# Reading a nanobody interface, swap by swap

The starting design is a 120-residue nanobody set against a largely helical patch of a bacterial CoA-binding domain-containing protein.

Target: MTAQDILRTKKTFAVVGATPDPWKYGYEVLATLIEAGYTVLPINPKYPEIEGIRCYASLADLPQKPEVVISALAPANTERVVEKVQELGIELLWMPPGCWSEEAVKKCEAIGQPFIYDVCPIGTLKMMQRGSEQK

Starting nanobody: QVKLQQSGGGLVQPGGSLRLSCAASESIIFIHISGWYRQAPGNQRELVATILILGGTEYADSVKGRFTISRDNAKNTVYLQMNNLEPGDTAVYYCNLQRRSRFGGPEEYWGQGTQVTVSS

Structure prediction before any mutation:
């Protein structure tokens, strides 16, 4: 399943590492996907909310199970998310550029967690919004 | 490079209204902060209003309650509705759009400027 297939077929996302700082990747992912029409649940234990949107301390605290979890965390912190995502039966873990490691990928493979990595959801959305795929 | 085209300025009497527009050449759902600045002759450019991608707004105290910033994602346009205009609002108004650069700092884009003159 390609990044474009995911964005065309999935509607509910969680972003681990969401943040209110508009200059951080976690904000960019959260805000852009919301504005594109997706349901997006932000996760960061540091913040109770982001621009009026309830922010959750962990994946386990979510009021509904997302179809996709996007990790906007540093590679080492993403490794800790893999097991939680699998434990919760989440269909897909998405690890964008800068947010994955070989250890995180190996862990997904070892425990059978479906994943995509090293593809930016925002960049993919830009290509889709231009009315044709452009490389 | 995002290009910005401003419109909507002009001459108006005190108490009047104007709406400024700033049309972007690309989709604004990728723009993190949109804003309006103004500059009167001999003064520094000052912030008037900002709006974040999710709708949070901030206003300079001098325009609070009189000016409203908004976005229309379908038209890729940012607006400034200016009501109850005063002679002190006379300035060149600039729209400013900012997005996150690849390395985490802002990339800024400026409109060409629009004169607003409040005079009887």
């Amino acid at each position: 399943m390609t990044a474009q297939d995911i964005l065309r077929t999935k509607k509910t996302f969680a972003v681990v590492g969401a943040t209110p700082d508009p200059w951080k990747y976690g904000y960019e992912v959260l805000a852009t996907l919301i504005e594109a029409g997706y349901t997006v649940l932000p996760i960061n234990p540091k913040y109770p909310e982001i621009e009026g949107i309830r922010c959750y301390a962990s994946l386990a605290d979510l009021p509904q199970k997302p179809e996709v979890v996007i990790s906007a965390l540093a590679p080492a912190n993403t490794e800790r998310v893999v097991e939680k995502v699998q434990e919760l039966g989440i269909e897909l873990l998405w690890m964008p550029p800068g947010c994955w490691s070989e250890e995180a990928v190996k862990k997904c493979e070892a425990i059978g967690q479906p994943f995509i990595y090293d593809v930016c959801p925002i960049g993919t959305l830009k290509m889709m919004q231009r009315g044709s795929e452009q490389k | 490079q995002v290009k910005l085209q401003q419109s909507g300025g002009g001459l108006v009497q005190p108490g009047g209204s104007l709406r400024l527009s700033c049309a972007a050449s690309e989709s604004i759902i990728f723009i993190h902060i949109s804003g309006w600045y103004r500059q009167a002759p001999g003064n520094q450019r000052e912030l008037v209003a900002t709006i974040l991608i999710l709708g949070g707004t901030e206003y300079a105290d001098s325009v609070k309650g009189r000016f409203t910033i908004s976005r229309d994602n379908a038209k890729n346009t940012v607006y400034l509705q200016m009501n109850n205009l005063e002679p002190g609002d006379t300035a060149v108004y600039y729209c400013n759009l900012q997005r996150r650069s690849r390395f985490g700092g802002p990339e800024e884009y400026w409109g060409q400027g629009t004169q607003v003159t409040v005079s009887s």

Numbering runs sequentially along each chain, without an antibody scheme. Every structure and outcome here is computed, and none has been checked by experiment.

The binder's CDR1 rests Phe30 on target Thr32, Ile122, Leu125 and Lys126. Its CDR2 sets Ile53 and Leu54 against the helix bearing target Ala31. Its CDR3 gathers around target Trp23, with binder Arg100 forming a salt bridge to target Glu28. All swaps are in the binder, and each variant is compared with the working design, the best so far.

## 1. I33F+R99K

Binder Ile33 contacts target Trp23, while binder Arg99 sits near the like-charged target Lys126. Do you think I33F+R99K pushes predicted affinity up or down?

Prediction: Down. Both new residues keep the same neighbours, so the contacts leave the loss unexplained.

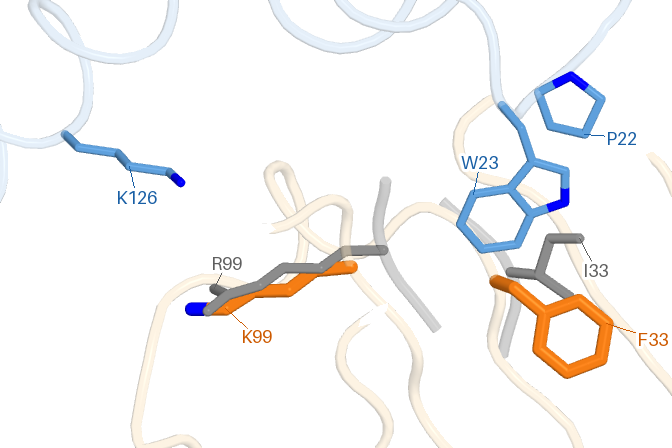
I33F+R99K near target Trp23 and Lys126, with old side chains gray, new ones orange and target residues blue. These views use one predicted model apiece and draw its polar contacts as dashes; the text follows the consensus of the predictions, so the two can differ.

## 2. H32Q+S34A

In CDR1, His32 leans on target Glu28, and Ser34 has no lasting contact. Is H32Q+S34A tolerated without losing modelled affinity?

Prediction: Yes, and affinity improves. Binder Gln32 turns to target Trp23, perhaps making room for binder Arg100, which now also packs against target Glu28. Ala34 makes no lasting contact either. Both swaps enter the working design.

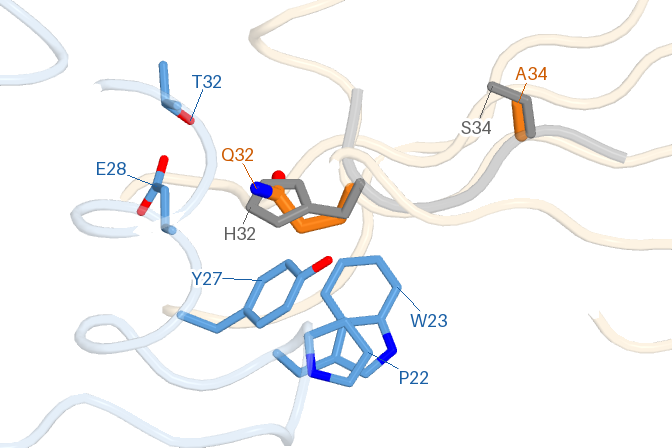
H32Q+S34A with target Trp23, Tyr27 and Glu28.

## 3. L52Y+L54S

Binder Leu52 touches target Pro22 and Glu51. Binder Leu54 nestles among target Tyr27, Ala31, Ile34, Glu51 and Ile53. Would you expect L52Y+L54S to outperform the working design?

Prediction: It underperforms badly, with no reliable placement. Serine may leave a largely hydrophobic pocket unfilled, or tyrosine may crowd its edge.

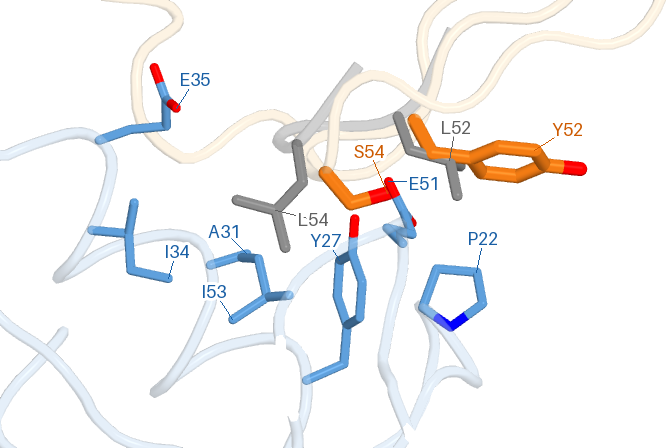
L52Y+L54S overlaid on the earlier pose, near target Tyr27, Ile34 and Glu51.

## 4. I53V+R100G

Binder Ile53 covers target Tyr27, Ala31 and Glu35. Binder Arg100 lies along target Trp23 and Tyr25, hydrogen-bonds to the former's backbone and pairs with target Glu28. What does I53V+R100G do to predicted engagement?

Prediction: Probably much weaker engagement. Valine keeps only target Tyr27, and glycine merely grazes Trp23. The lost packing and salt bridge likely both matter.

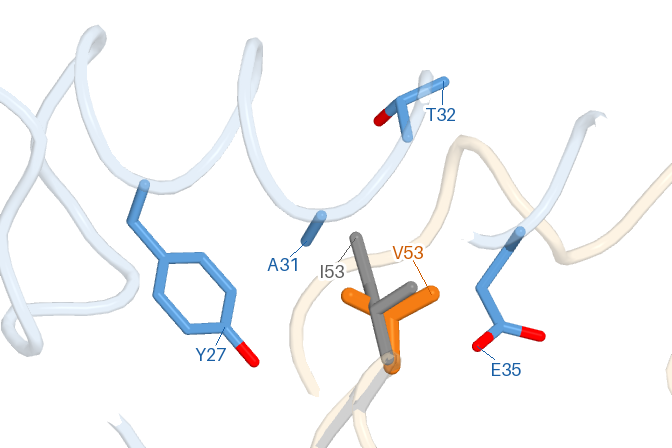
I53V with target Tyr27, Ala31 and Glu35.

## 5. L52A+G104M

Binder Leu52 meets target Pro22 and Glu51, and binder Gly104 skims target Trp23. Weaker or stronger in the model: the binder with L52A+G104M?

Prediction: Weaker. Alanine trades target Glu51 for Tyr27, and methionine finds no stable partner. Binder Arg100 loses its backbone hydrogen bond and some packing, which may explain the drop.

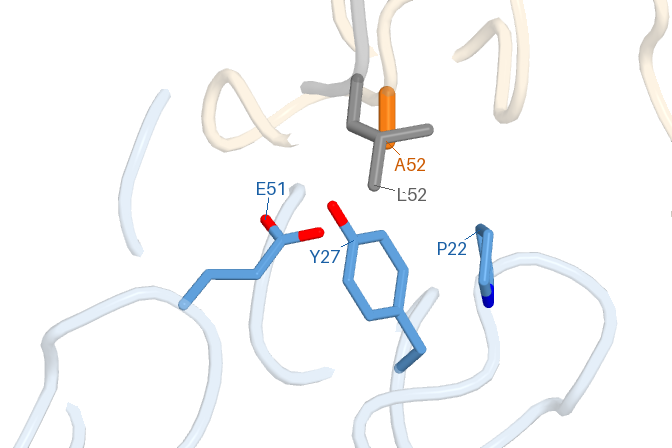
L52A with target Pro22, Tyr27 and Glu51.

## 6. S27T+R99Y

Binder Ser27 brushes target Gln129 and Glu133, while binder Arg99 faces the positive target Lys126 and Arg130. Which way would you say S27T+R99Y moves computed affinity?

Prediction: Sharply down. Tyrosine removes the charge repulsion and rests against target Lys126, but threonine holds no contact and binder Ile29 loses its grip on target Thr32. A disturbed CDR1 may outweigh the relief.

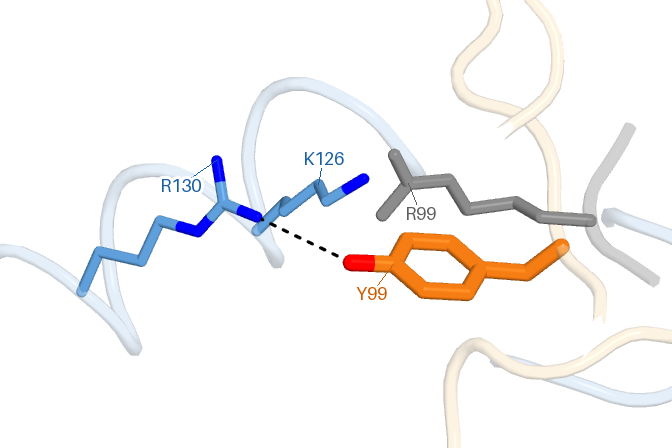
R99Y with target Lys126 and Arg130.

## 7. L54G+Q98V+R100Y

Binder Leu54 fills its pocket, Gln98 touches target Trp23, and Arg100 pairs with target Glu28. Does modelled affinity survive L54G+Q98V+R100Y?

Prediction: No, the loss is large, and no trustworthy complex emerges. Removing the pocket-filling side chain and the salt bridge together probably leaves too little anchorage.

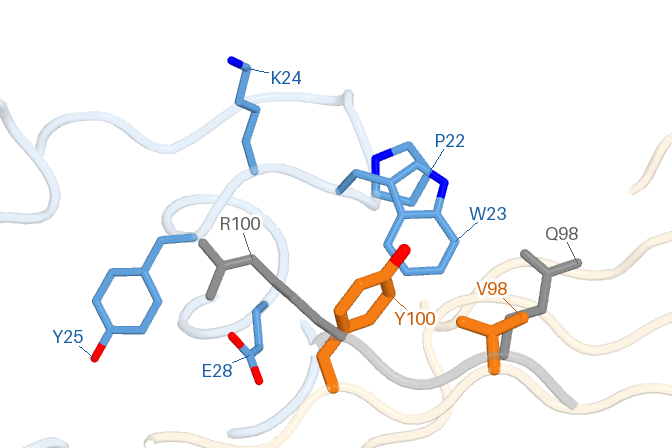
Q98V+R100Y overlaid on the earlier pose, near target Trp23, Tyr25 and Glu28.

## 8. I53W+L54K+G56R

Binder Ile53 and Leu54 flank target Ala31, and binder Gly56 makes a backbone hydrogen bond to target Glu51. Is it fair to expect I53W+L54K+G56R to beat the working design?

Prediction: It falls far behind, and its position is uncertain. Tryptophan may be too bulky here, and burying lysine's charge is usually costly.

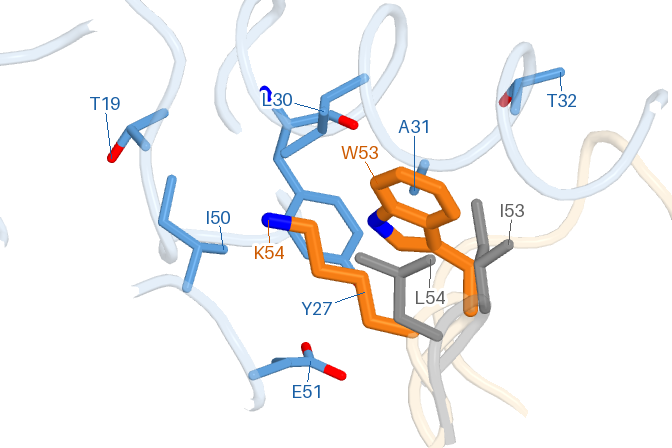
I53W+L54K overlaid on the earlier pose, near target Tyr27, Ala31 and Glu51.

## 9. F30Y+G56Y

Binder Phe30 lies across target Thr32, Ile122, Leu125, Lys126 and Gln129, and binder Gly56 bonds to target Glu51. What do you predict for engagement with F30Y+G56Y?

Prediction: Probably no change. Binder Tyr30 hydrogen-bonds to target Gln129 and the Lys126 backbone but gives up Leu125. Binder Tyr56 adds packing against target Glu51, while some packing elsewhere disappears. Gains and losses seem to cancel, and neither swap is kept.

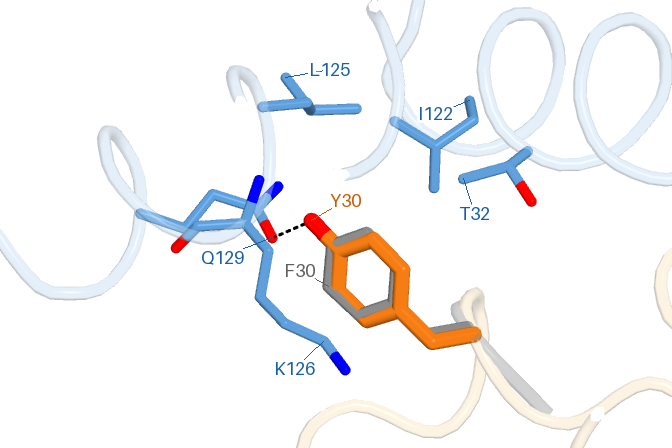
F30Y with target Leu125, Lys126 and Gln129.

## 10. R100F+P106Y

Binder Arg100 and Pro106 both touch target Trp23, the arginine also reaching Tyr25 and Glu28. Is predicted binding weaker or stronger with R100F+P106Y?

Prediction: Weaker. Both rings meet target Trp23, but binder Gln32 and Gln98 lose it. Aromatic packing apparently cannot replace arginine's salt bridge and hydrogen bond.

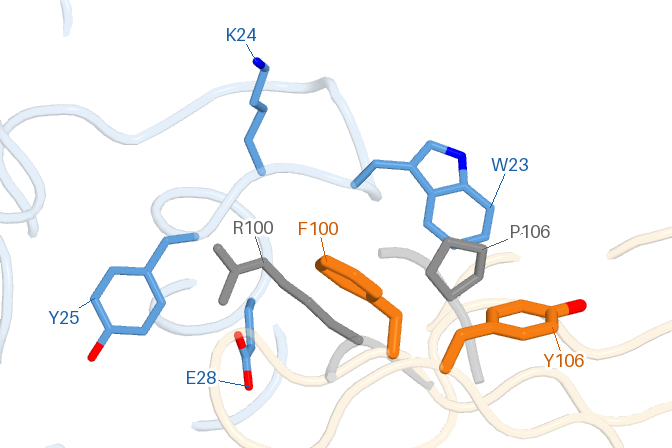
R100F+P106Y with target Trp23, Tyr25 and Glu28.

## 11. L52T+Q98R

Binder Leu52 sits against target Pro22 and Glu51, and binder Gln98 against target Trp23. In your view, does L52T+Q98R raise or lower computed affinity?

Prediction: It raises it. Threonine keeps target Pro22 and hydrogen-bonds to Tyr27 and Glu51, while arginine stays on Trp23. A small hydroxyl-bearing side chain plausibly suits these polar neighbours, though either swap could contribute. Both join the working design.

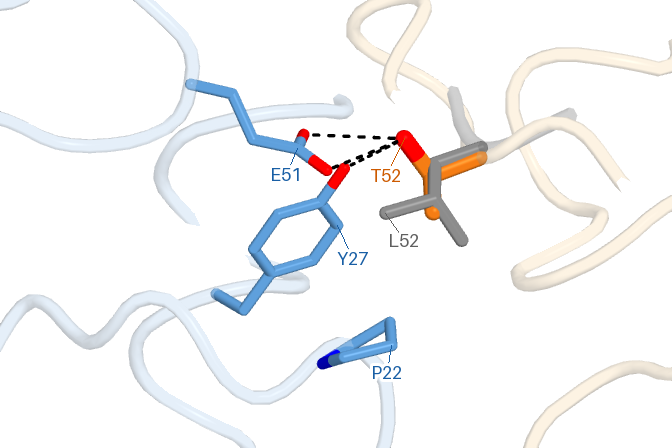
L52T with target Pro22, Tyr27 and Glu51.

## 12. I29F+G56D

Binder Ile29 fits against target Thr32, Glu35 and Ala36, and binder Gly56 now just skirts target Glu51. Can I29F+G56D go in at no cost to predicted affinity?

Prediction: No, much affinity is lost, and the binder finds no dependable position. The ring may crowd the helix, and aspartate may repel target Glu51.

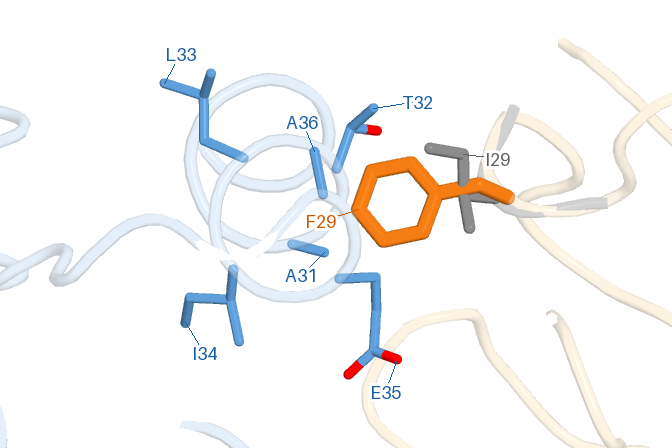
I29F overlaid on the earlier pose, near target Thr32, Glu35 and Ala36.

## 13. G55L+R99Y

Binder Gly55 grazes target Glu51, and binder Arg99 remains near target Lys126. Should we expect G55L+R99Y to outdo the working design?

Prediction: It does far worse. Leucine has no lasting partner, and tyrosine only brushes target Trp23. The contacts explain little, though glycine may be needed for the CDR2 turn.

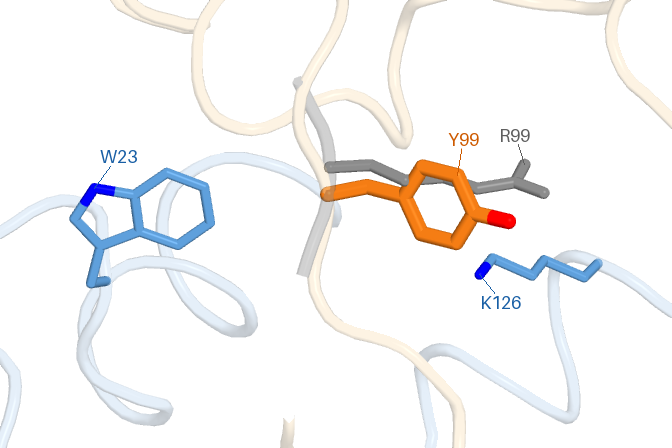
R99Y with target Trp23 and Lys126.

## 14. F30Q+I53H+R100Y

Binder Phe30 covers target Ile122 and Leu125, binder Ile53 covers target Ala31, and Arg100 holds the salt bridge. How does F30Q+I53H+R100Y affect modelled engagement?

Prediction: Probably far weaker engagement, with no credible arrangement. Polar replacements on hydrophobic surfaces likely compound the lost charge pair.

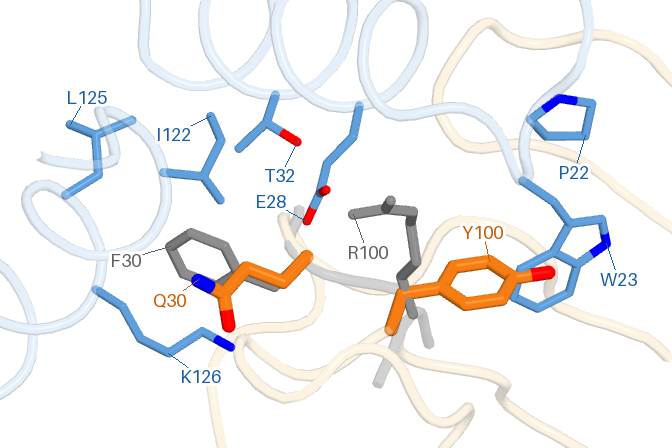
F30Q+R100Y overlaid on the earlier pose, near target Trp23, Glu28 and Ile122.

## 15. F30N+I53V+G55D

Binder Phe30 and Ile53 rest against target helices, with binder Gly55 beside target Glu51. Weaker or stronger, as computed: F30N+I53V+G55D?

Prediction: Much weaker, and the placement is unresolved. Shorter side chains probably surrender packing, while aspartate brings negative charge toward a glutamate.

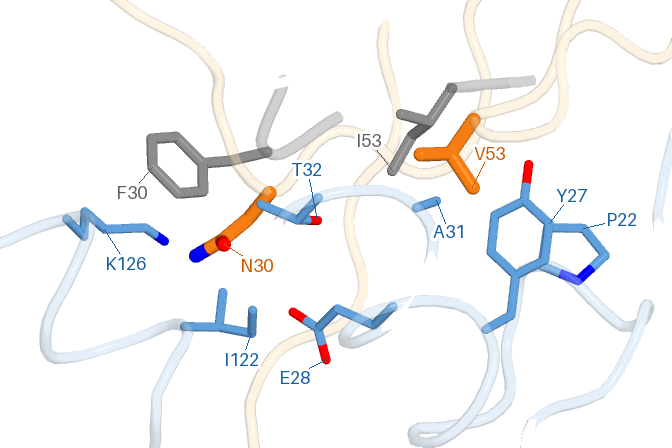
F30N+I53V overlaid on the earlier pose, near target Ala31, Thr32 and Ile122.

## 16. S27G+G56E

Binder Ser27 and Gly56 lightly touch target Gln129 and Glu51, respectively. Would you bet on S27G+G56E sending predicted affinity up or down?

Prediction: Far down, without a convincing complex. Repulsion from target Glu51 is plausible, as with aspartate, though the new glycine could also loosen CDR1.

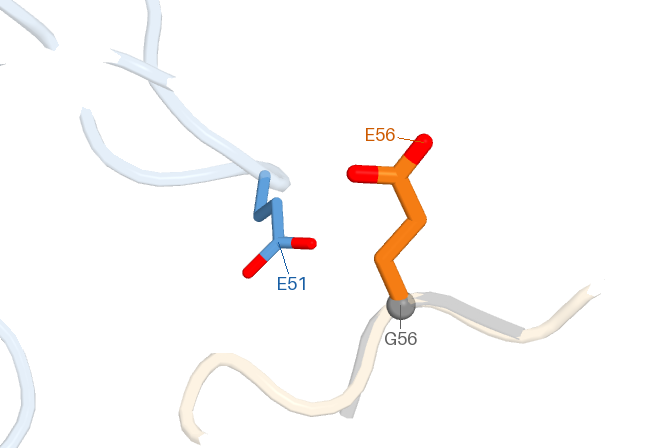
G56E overlaid on the earlier pose, near target Glu51.

## 17. F30W+R100I

Binder Phe30 spans target Thr32, Ile122, Leu125, Lys126 and Gln129, and binder Arg100 links target Trp23, Tyr25 and Glu28. Is F30W+R100I tolerated with modelled affinity intact?

Prediction: No, it drops steeply. Tryptophan keeps phenylalanine's partners, whereas isoleucine retains only target Trp23. That suggests the missing arginine is the larger problem.

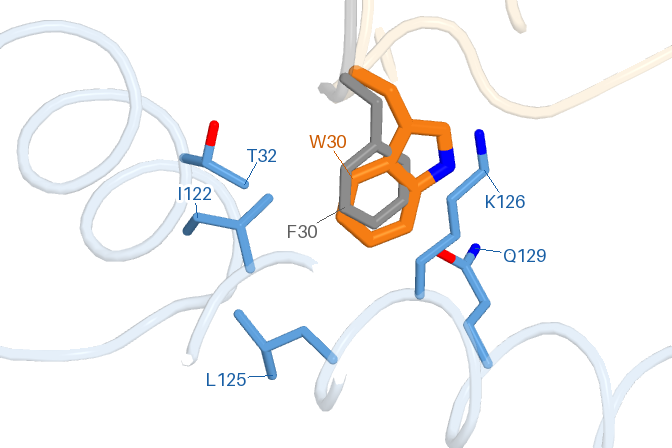
F30W with target Ile122, Leu125 and Lys126.

## 18. I33V+I53L+P106I

Binder Ile33 touches target Pro22 and Trp23, binder Ile53 touches target Tyr27, Ala31 and Glu35, and binder Pro106 touches target Trp23. Would you expect I33V+I53L+P106I to surpass the working design?

Prediction: It does surpass it. Valine and isoleucine keep their predecessors' partners. Leucine trades packing against target Tyr27 for a backbone hydrogen bond to it, and reaches target Thr32. A closer fit may help, though no swap is tested alone. All are kept.

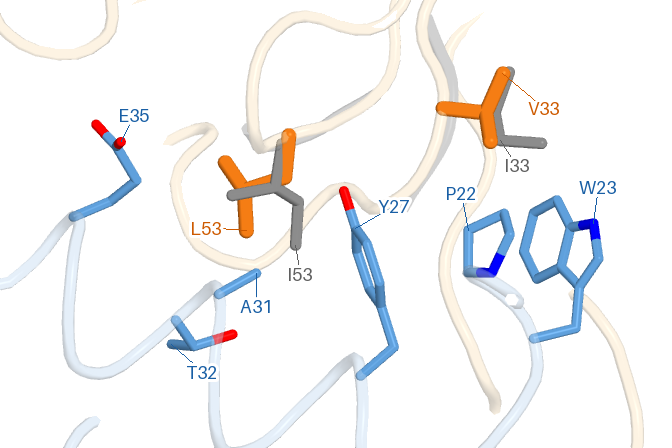
I33V+I53L with target Trp23, Tyr27, Ala31 and Thr32.

## What this target wants

The best design carries H32Q+I33V+S34A+L52T+I53L+Q98R+P106I. It is predicted to bind far better than the start, with a confidently modelled interface.

Final nanobody: QVKLQQSGGGLVQPGGSLRLSCAASESIIFIQVAGWYRQAPGNQRELVATITLLGGTEYADSVKGRFTISRDNAKNTVYLQMNNLEPGDTAVYYCNLRRRSRFGGIEEYWGQGTQVTVSS

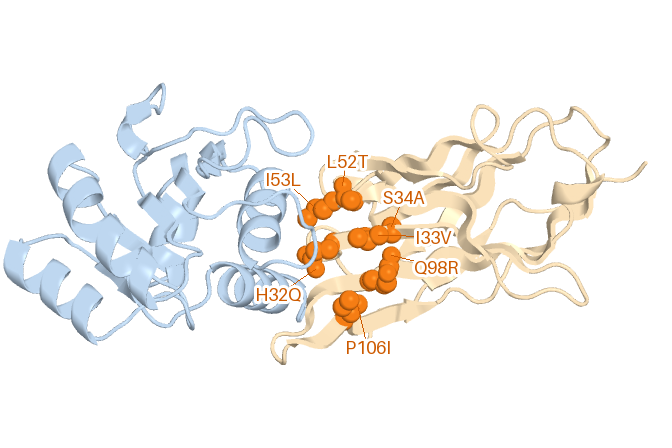
The final complex, with the target pale blue, the binder pale orange and changed side chains as orange spheres.

Since swaps always come in groups, preferences at single positions are inferences. The predictions favor arginine at binder position 100, combining packing around target Trp23 with a hydrogen bond and a salt bridge to target Glu28. Every variant replacing it does worse. Binder Gln32, Val33, Arg98 and Ile106 complete the wrap around that tryptophan.

Along the helices, they favor hydrophobic side chains on the binder: isoleucine at 29, an aromatic ring at 30 over target Ile122, and leucines at 53 and 54 around target Ala31. At binder position 52, they favor threonine, hydrogen-bonding to target Tyr27 and Glu51.

They argue against small or polar replacements at binder positions 30, 53 and 54, bulky rings at 29 or 53, and acids at 55 or 56 beside target Glu51. Even the apparent charge repulsion at binder Arg99 seems best left alone, since no variant changing it is predicted to help.